The target is the phosphohistidine phosphatase SixA from Alteromonadaceae: MLFIMRHGEAEPPRFDDKSRQLTDNGRKQVTLAAQWLIDTYCDNRTIDLALVSPYRRTRQSFDMLSLDIAFNAMEISEDITPDGDPELVSDYLAARISSAQAKGKPIQRLMLVSHMPLVSYLVDTLSDAYTTSLFATASVAVIRYSVADGKGSLQAHYQGR

The starting design is a 93-residue minibinder: SQAILKKILREMLDRLDIYLSEYKAEFEAANNDGDSAEAARNRRKYRGALKRAVRLSGRILRALRKLDLSDSEGREIRREAEERIQKVKDLAN

Backbone model:
């Protein structure tokens, strides 16, 4: 199961984009998204791996998620910044999941904490969806992913509030 | 909801403006320098910025199909989007 999340609401644009922080509302949005995940696709409150963009707002979104969800591992990924290439991300996911399975530590739940527009492109690349998936802040797409196919089926798209 | 769609569209237009600005800067740098390591990095960024602008324009066009044009805000967003997308098309030609 793949979870693709856009960070929560952040401060207005400024010269140093990487340092923009979550707003109070952004923190609340992420808490609501975590609760939605627990109620629907993450009932054991555990995710095996998080890939998190190095930007402040994505790191802070992960920190908020981890108040309610246990993450067995977290990796900072330079590939999932706003300008990331969805095909390179897809290739990495396939390799990372396959490697974990070969080592006897299968990844059943994997989360990406990333940005628009990349998250919207990733839904197209990683699923059979034919509709444009647009992400408000703290939105989460849920994909039942097949490593054998390198693709999956879009199960849900929660829009952040 | 239309409020959410309009906010996302404005965010995508802001990103498109960033890509267009990056393209302009890369084009100017390519004209001023031939073979430095900095010039090589700028040429890679130039090709990437236009590619990203083209991809984002397609996403914006698909999102515009969902936009309600019964109010002036929706009509303004469409006009601004069409202007920027036309600039991208002209540059990609």
């Amino acid at each position: 199961m793949l979870f693709i999340m856009r960070h929560g609401e952040a401060e207005p644009p400024r010269f140093d984009d990487k340092s923009r922080q979550l707003t109070d509302n952004g923190r609340k949005q992420v808490t609501l998204a975590a609760q939605w995940l627990i109620d629907t696709y993450c009932d054991n409150r555990t995710i095996d791996l998080a890939l998190v963009s190095p930007y402040r707002r994505t790191r802070q979104s992960f920190d908020m998620l981890s108040l309610d969800i246990a993450f067995n591992a977290m990796e900072i990924s330079e590939d999932i910044t706003p300008d990331g290439d969805p095909e390179l991300v897809s290739d990495y996911l396939a390799a990372r999941i396959s490697s974990a399975q070969a080592k006897g530590k299968p990844i059943q739940r994997l989360m990406l904490v990333s940005h628009m527009p990349l998250v919207s492109y990733l839904v197209d690349t990683l699923s059979d969806a034919y509709t444009t998936s647009l992400f408000a802040t703290a939105s989460v797409a849920v994909i039942r992913y097949s490593v054998a196919d390198g693709k999956g089926s879009l199960q849900a798209h929660y829009q952040g509030r | 909801s239309q409020a959410i769609l309009k906010k996302i569209l404005r965010e995508m237009l802001d990103r498109l403006d960033i890509y267009l600005s990056e393209y302009k800067a890369e084009f100017e740098a390519a004209n001023n320098d031939g073979d430095s390591a900095e010039a090589a990095r700028n040429r890679r960024k130039y090709r990437g910025a236009l590619k990203r602008a083209v991809r984002l324009s397609g996403r914006i066009l698909r999102a515009l199909r969902k936009l309600d044009l019964s109010d002036s805000e929706g009509r303004e967003i469409r006009r601004e989007a069409e202007e920027r997308i036309q600039k991208v098309k002209d540059l990609a030609n």

The binder's first two helices face a site where the target's Met116, Pro117, Tyr121 and Leu134 offer nonpolar surface, alongside charged residues including Arg6, Asp83, Glu87 and Asp124. All structures here are modelled, and the binding effects are predicted from them rather than measured. Each mutant is made from and compared with the best design so far, the incumbent.

What does R59K do in helix 2, where the binder's Arg59 hydrogen-bonds to target Ser120, rests against Tyr121 and Thr132, and forms a salt bridge with Asp124? Computed binding holds about level, and the incumbent stays. Lysine keeps the hydrogen bond and salt bridge and lies against target Tyr121 and Leu134, so it seems a fair substitute, although binder Lys66 loses its hydrogen bond to the target backbone.

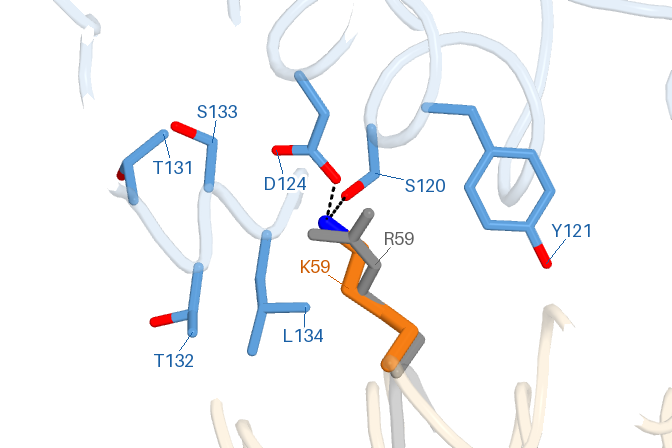
R59K is shown by target Ser120, Tyr121 and Asp124, with the old side chain gray, the new one orange and target residues blue. Throughout, dashed lines are the polar contacts of just the one model drawn; some don't hold up in repeat predictions, and the text doesn't count them.

What happens with E11K and R55L, given that binder Glu11 pairs with target Arg6, while binder Arg55 pairs with target Glu87 and leans on Pro86 and Tyr121? Computed binding goes down sharply. No reliable pose emerges. Removing the salt bridges and putting a positive charge near Arg6 could both hurt, but their effects cannot be separated.

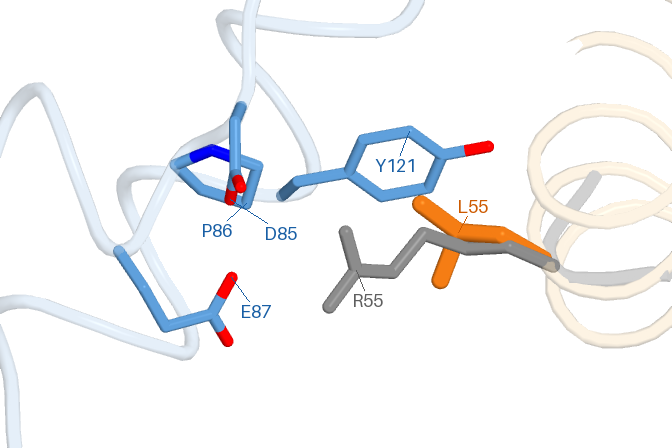
R55L is overlaid on the earlier design's pose, near target Pro86, Glu87 and Tyr121.

How do I8M and R62N fare, when binder Ile8 sits against target Leu134, Phe135 and Ala136, and binder Arg62 bonds to target Asp124 and Thr132? Together they bring computed binding down. Methionine keeps the same neighbours and asparagine still hydrogen-bonds to Thr132, so the missing salt bridge to Asp124 is a plausible, unproven cause.

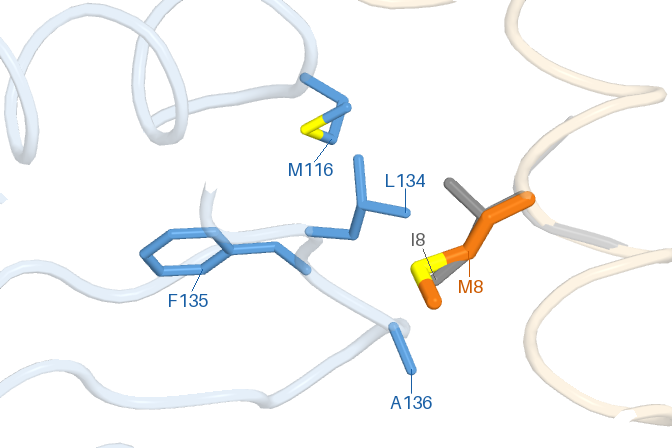
I8M is shown with target Leu134, Phe135 and Ala136.

Binder Arg15 touches target Pro82 and lies near the like-charged Arg57. What if R15Q accompanies R55L, which replaces the binder's partner for target Glu87? Computed binding falls a long way, and the mutant cannot be placed with confidence. Any relief of repulsion appears outweighed by the loss of one or both arginines.

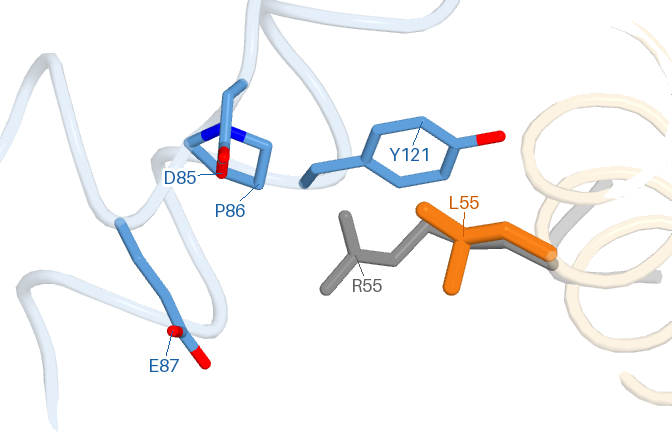
R55L is shown beside target Pro86, Glu87 and Tyr121.

What about K7L and I8V in helix 1, changing the lysine that pairs with target Glu9 and the isoleucine on the target's Leu134 to Ala136 loop? Computed binding goes down. Binder Leu7 finds no lasting contact, Val8 reaches only target Leu134, and binder Arg55 loses its salt bridge. Thinner packing and lost charge pairing may both contribute.

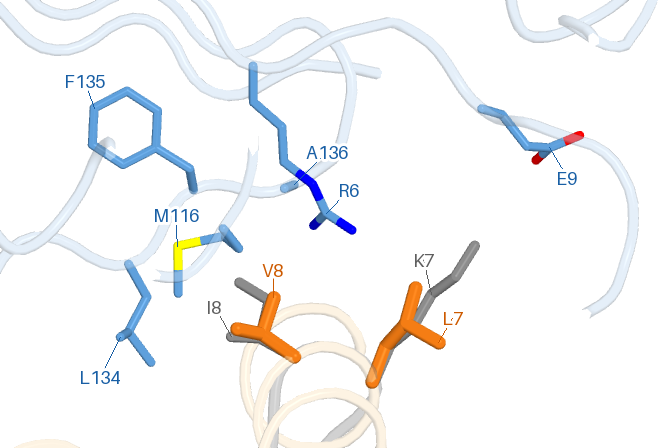
I8V and K7L appear with target Glu9, Leu134, Phe135 and Ala136.

Binder Leu56 rests on target Pro117 and makes a backbone hydrogen bond to Tyr121. How does L56F do alongside R62K, at the arginine holding target Asp124 and Thr132? The result is lower computed binding. Phenylalanine still meets Pro117 but lacks the hydrogen bond, lysine only grazes Thr132, and binder Arg55 parts from target Glu87. The ring's bulk or lysine's shorter reach might be responsible.

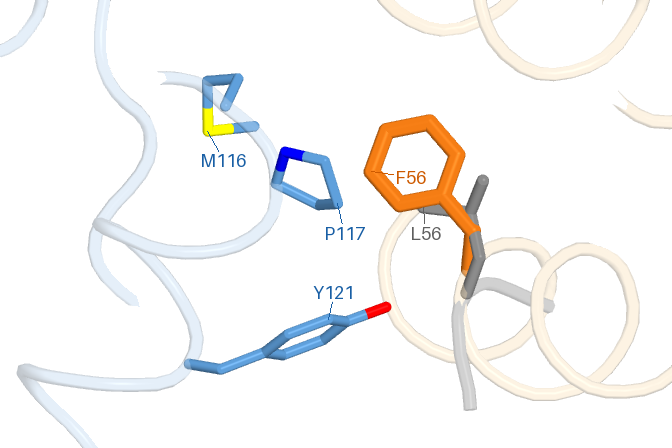
L56F is shown with target Met116, Pro117 and Tyr121.

What follows from R52H and R59G, which replace binder arginines lying against target Asp83 and the Ser120 and Tyr121 patch, respectively? Computed binding drops. There is no dependable pose to explain why, though glycine offers no side chain for packing and tends to destabilize helices.

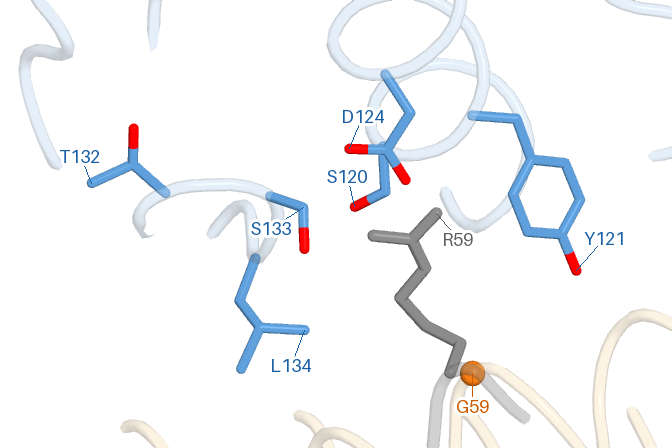
R59G appears near target Ser120, Tyr121 and Asp124.

How does R15V fare alone, at the binder position beside target Pro82 and Arg57? Computed binding goes far down, and the pose is uncertain. Arginine evidently offers something despite the nearby positive charge, perhaps reach or helix stability that a short, branched valine cannot supply.

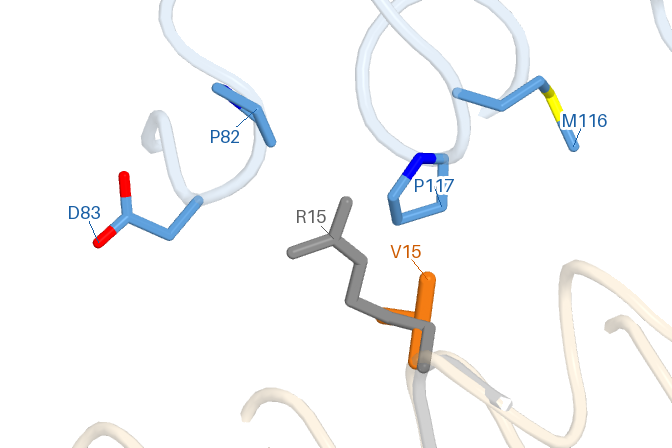
R15V is shown with target Pro82, Asp83 and Pro117.

What does R59L do, placing a nonpolar side chain where the binder's arginine bonds to target Ser120 and Asp124? Computed binding goes up sharply, and this mutant becomes the incumbent. Leucine nestles against target Ser120, Tyr121 and Leu134, while binder Arg15 gains a salt bridge to target Asp83 and contact with Pro117. Since lysine changed little, the patch probably prefers compact hydrophobic packing to a charge that must shed water.

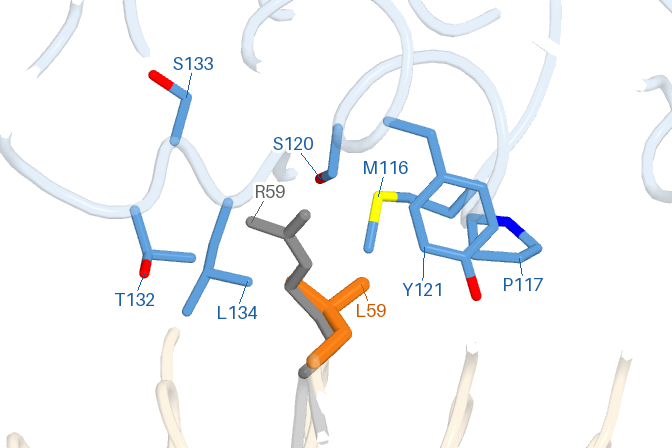
R59L is shown among target Ser120, Tyr121 and Leu134.

With binder Leu59 carried forward, what comes of E11W, at the glutamate paired with target Arg6? This mutation lowers computed binding. Tryptophan lies against target Met116 and Pro117, but the salt bridge is gone and binder Arg15 leaves target Pro82 and Pro117. The ring may crowd that arginine.

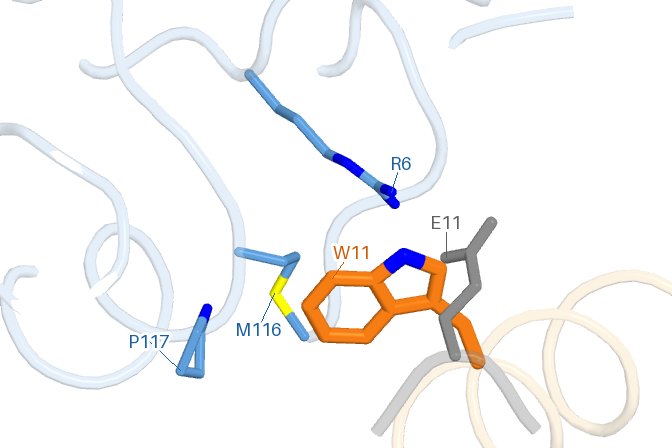
E11W appears with target Arg6, Met116 and Pro117.

What does R15Q do by itself, now that binder Arg15 touches target Pro82 and Pro117 and pairs with Asp83? Computed binding goes down. Glutamine only brushes Asp83, suggesting that arginine's length and charge are worth more than any repulsion from target Arg57.

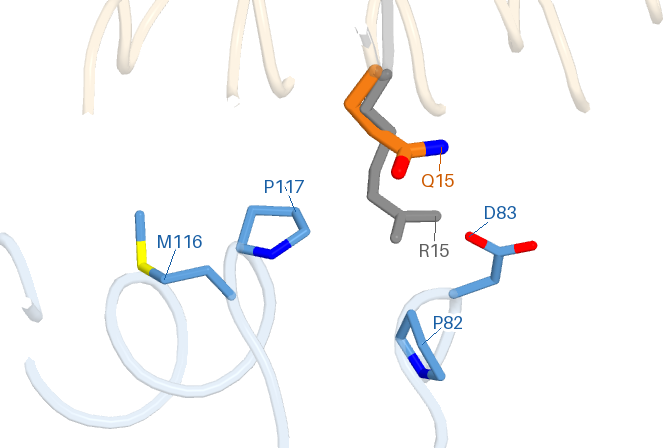
R15Q is shown near target Pro82, Asp83 and Pro117.

How about E26A in helix 1 and A37V in helix 2, where neither binder residue has a consistent target contact? Computed binding goes up, and both mutations join the incumbent. The new residues make no steady contact either, so the interface does not explain the gain. One or both might stabilize the binder's fold.

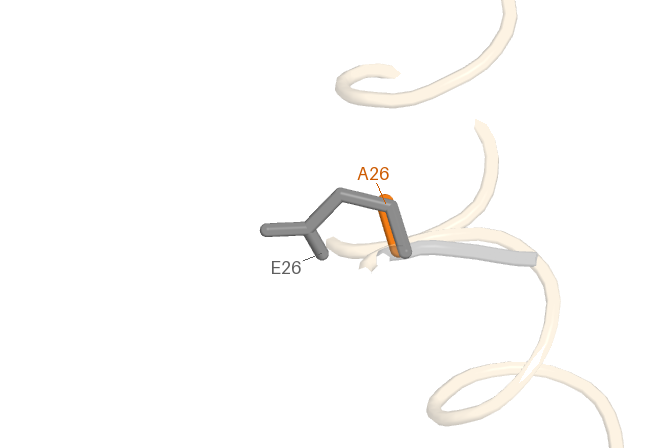
E26A is shown with no target residue close enough to draw.

What happens under M12E and L59Y, where binder Met12 touches target Met116, and binder Leu59 touches target Ser120, Tyr121 and Leu134? Computed binding falls steeply. Glutamate hardly reaches target Met116 and Pro117, while tyrosine spreads over Met116, Ser120, Tyr121 and Thr132. Binder Arg15 and Tyr19 lose their bonds to target Asp83, and binder Ala63 leaves target Leu134. A charge on nonpolar surface, an oversized ring or both may shift the helices.

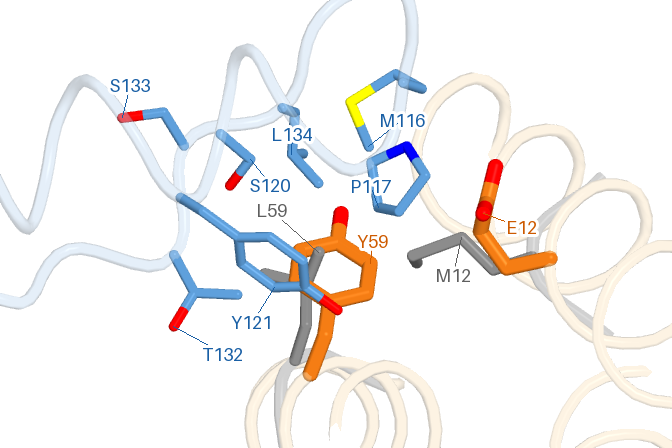
L59Y and M12E appear with target Met116, Pro117, Ser120 and Tyr121.

What if R15Q, at the arginine meeting target Asp83 and Pro117, comes with K51E, at a lysine just grazing target Asp85? There is a large drop in computed binding. Neither new side chain holds a target contact. The drop exceeds that of R15Q alone, hinting that glutamate is unwelcome near this acidic loop, although the incumbent has also changed since then.

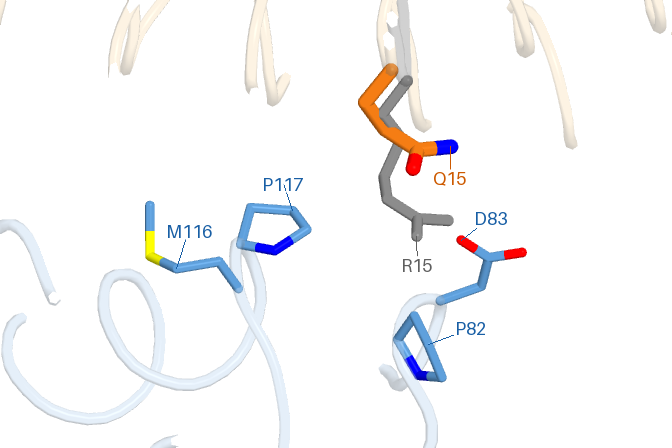
R15Q is shown beside target Asp83, Met116 and Pro117.

How do R52A and R55M fare, replacing the binder arginines now paired with target Asp83 and Glu87? Computed binding goes down. Alanine merely skims target Tyr121, while methionine keeps the packing against Pro86 and Tyr121 and adds a backbone hydrogen bond to Tyr121. Binder Arg15 also loses its hold on target Asp83 and Pro117. Packing alone seems unable to replace the salt bridges.

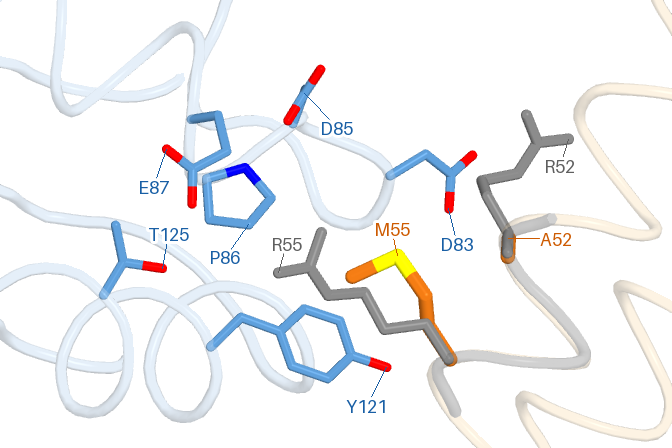
R55M and R52A appear with target Asp83, Pro86, Glu87 and Tyr121.

The best design overall carries E26A, A37V and R59L, with a confidently modelled interface and computed binding far above the start: SQAILKKILREMLDRLDIYLSEYKAAFEAANNDGDSVEAARNRRKYRGALKRAVRLSGLILRALRKLDLSDSEGREIRREAEERIQKVKDLAN

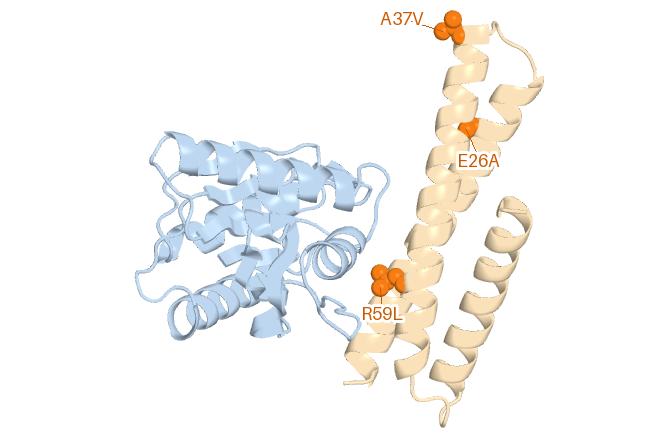
The final complex shows the target in pale blue and the binder in pale orange, with side chains that differ from the start as orange spheres.

Against this target, the predictions favor a nonpolar centre ringed by matched charges. Leucine suits binder position 59, against target Ser120, Tyr121 and Leu134. Single mutations also support binder Arg15, reaching target Asp83 and Pro117, and binder Glu11, paired with target Arg6.

Paired mutations give less direct support for the binder's hydrophobic Ile8, Met12 and Leu56, and for its Arg52, Arg55 and Arg62 facing target Asp83, Glu87 and Asp124. Binder Ala26 and Val37 are favored together, away from the contacts. The predictions discourage shortening binder Arg15 or giving up those salt bridges, and more tentatively, adding aromatic bulk at binder positions 11, 56 and 59 or acids at 12 and 51.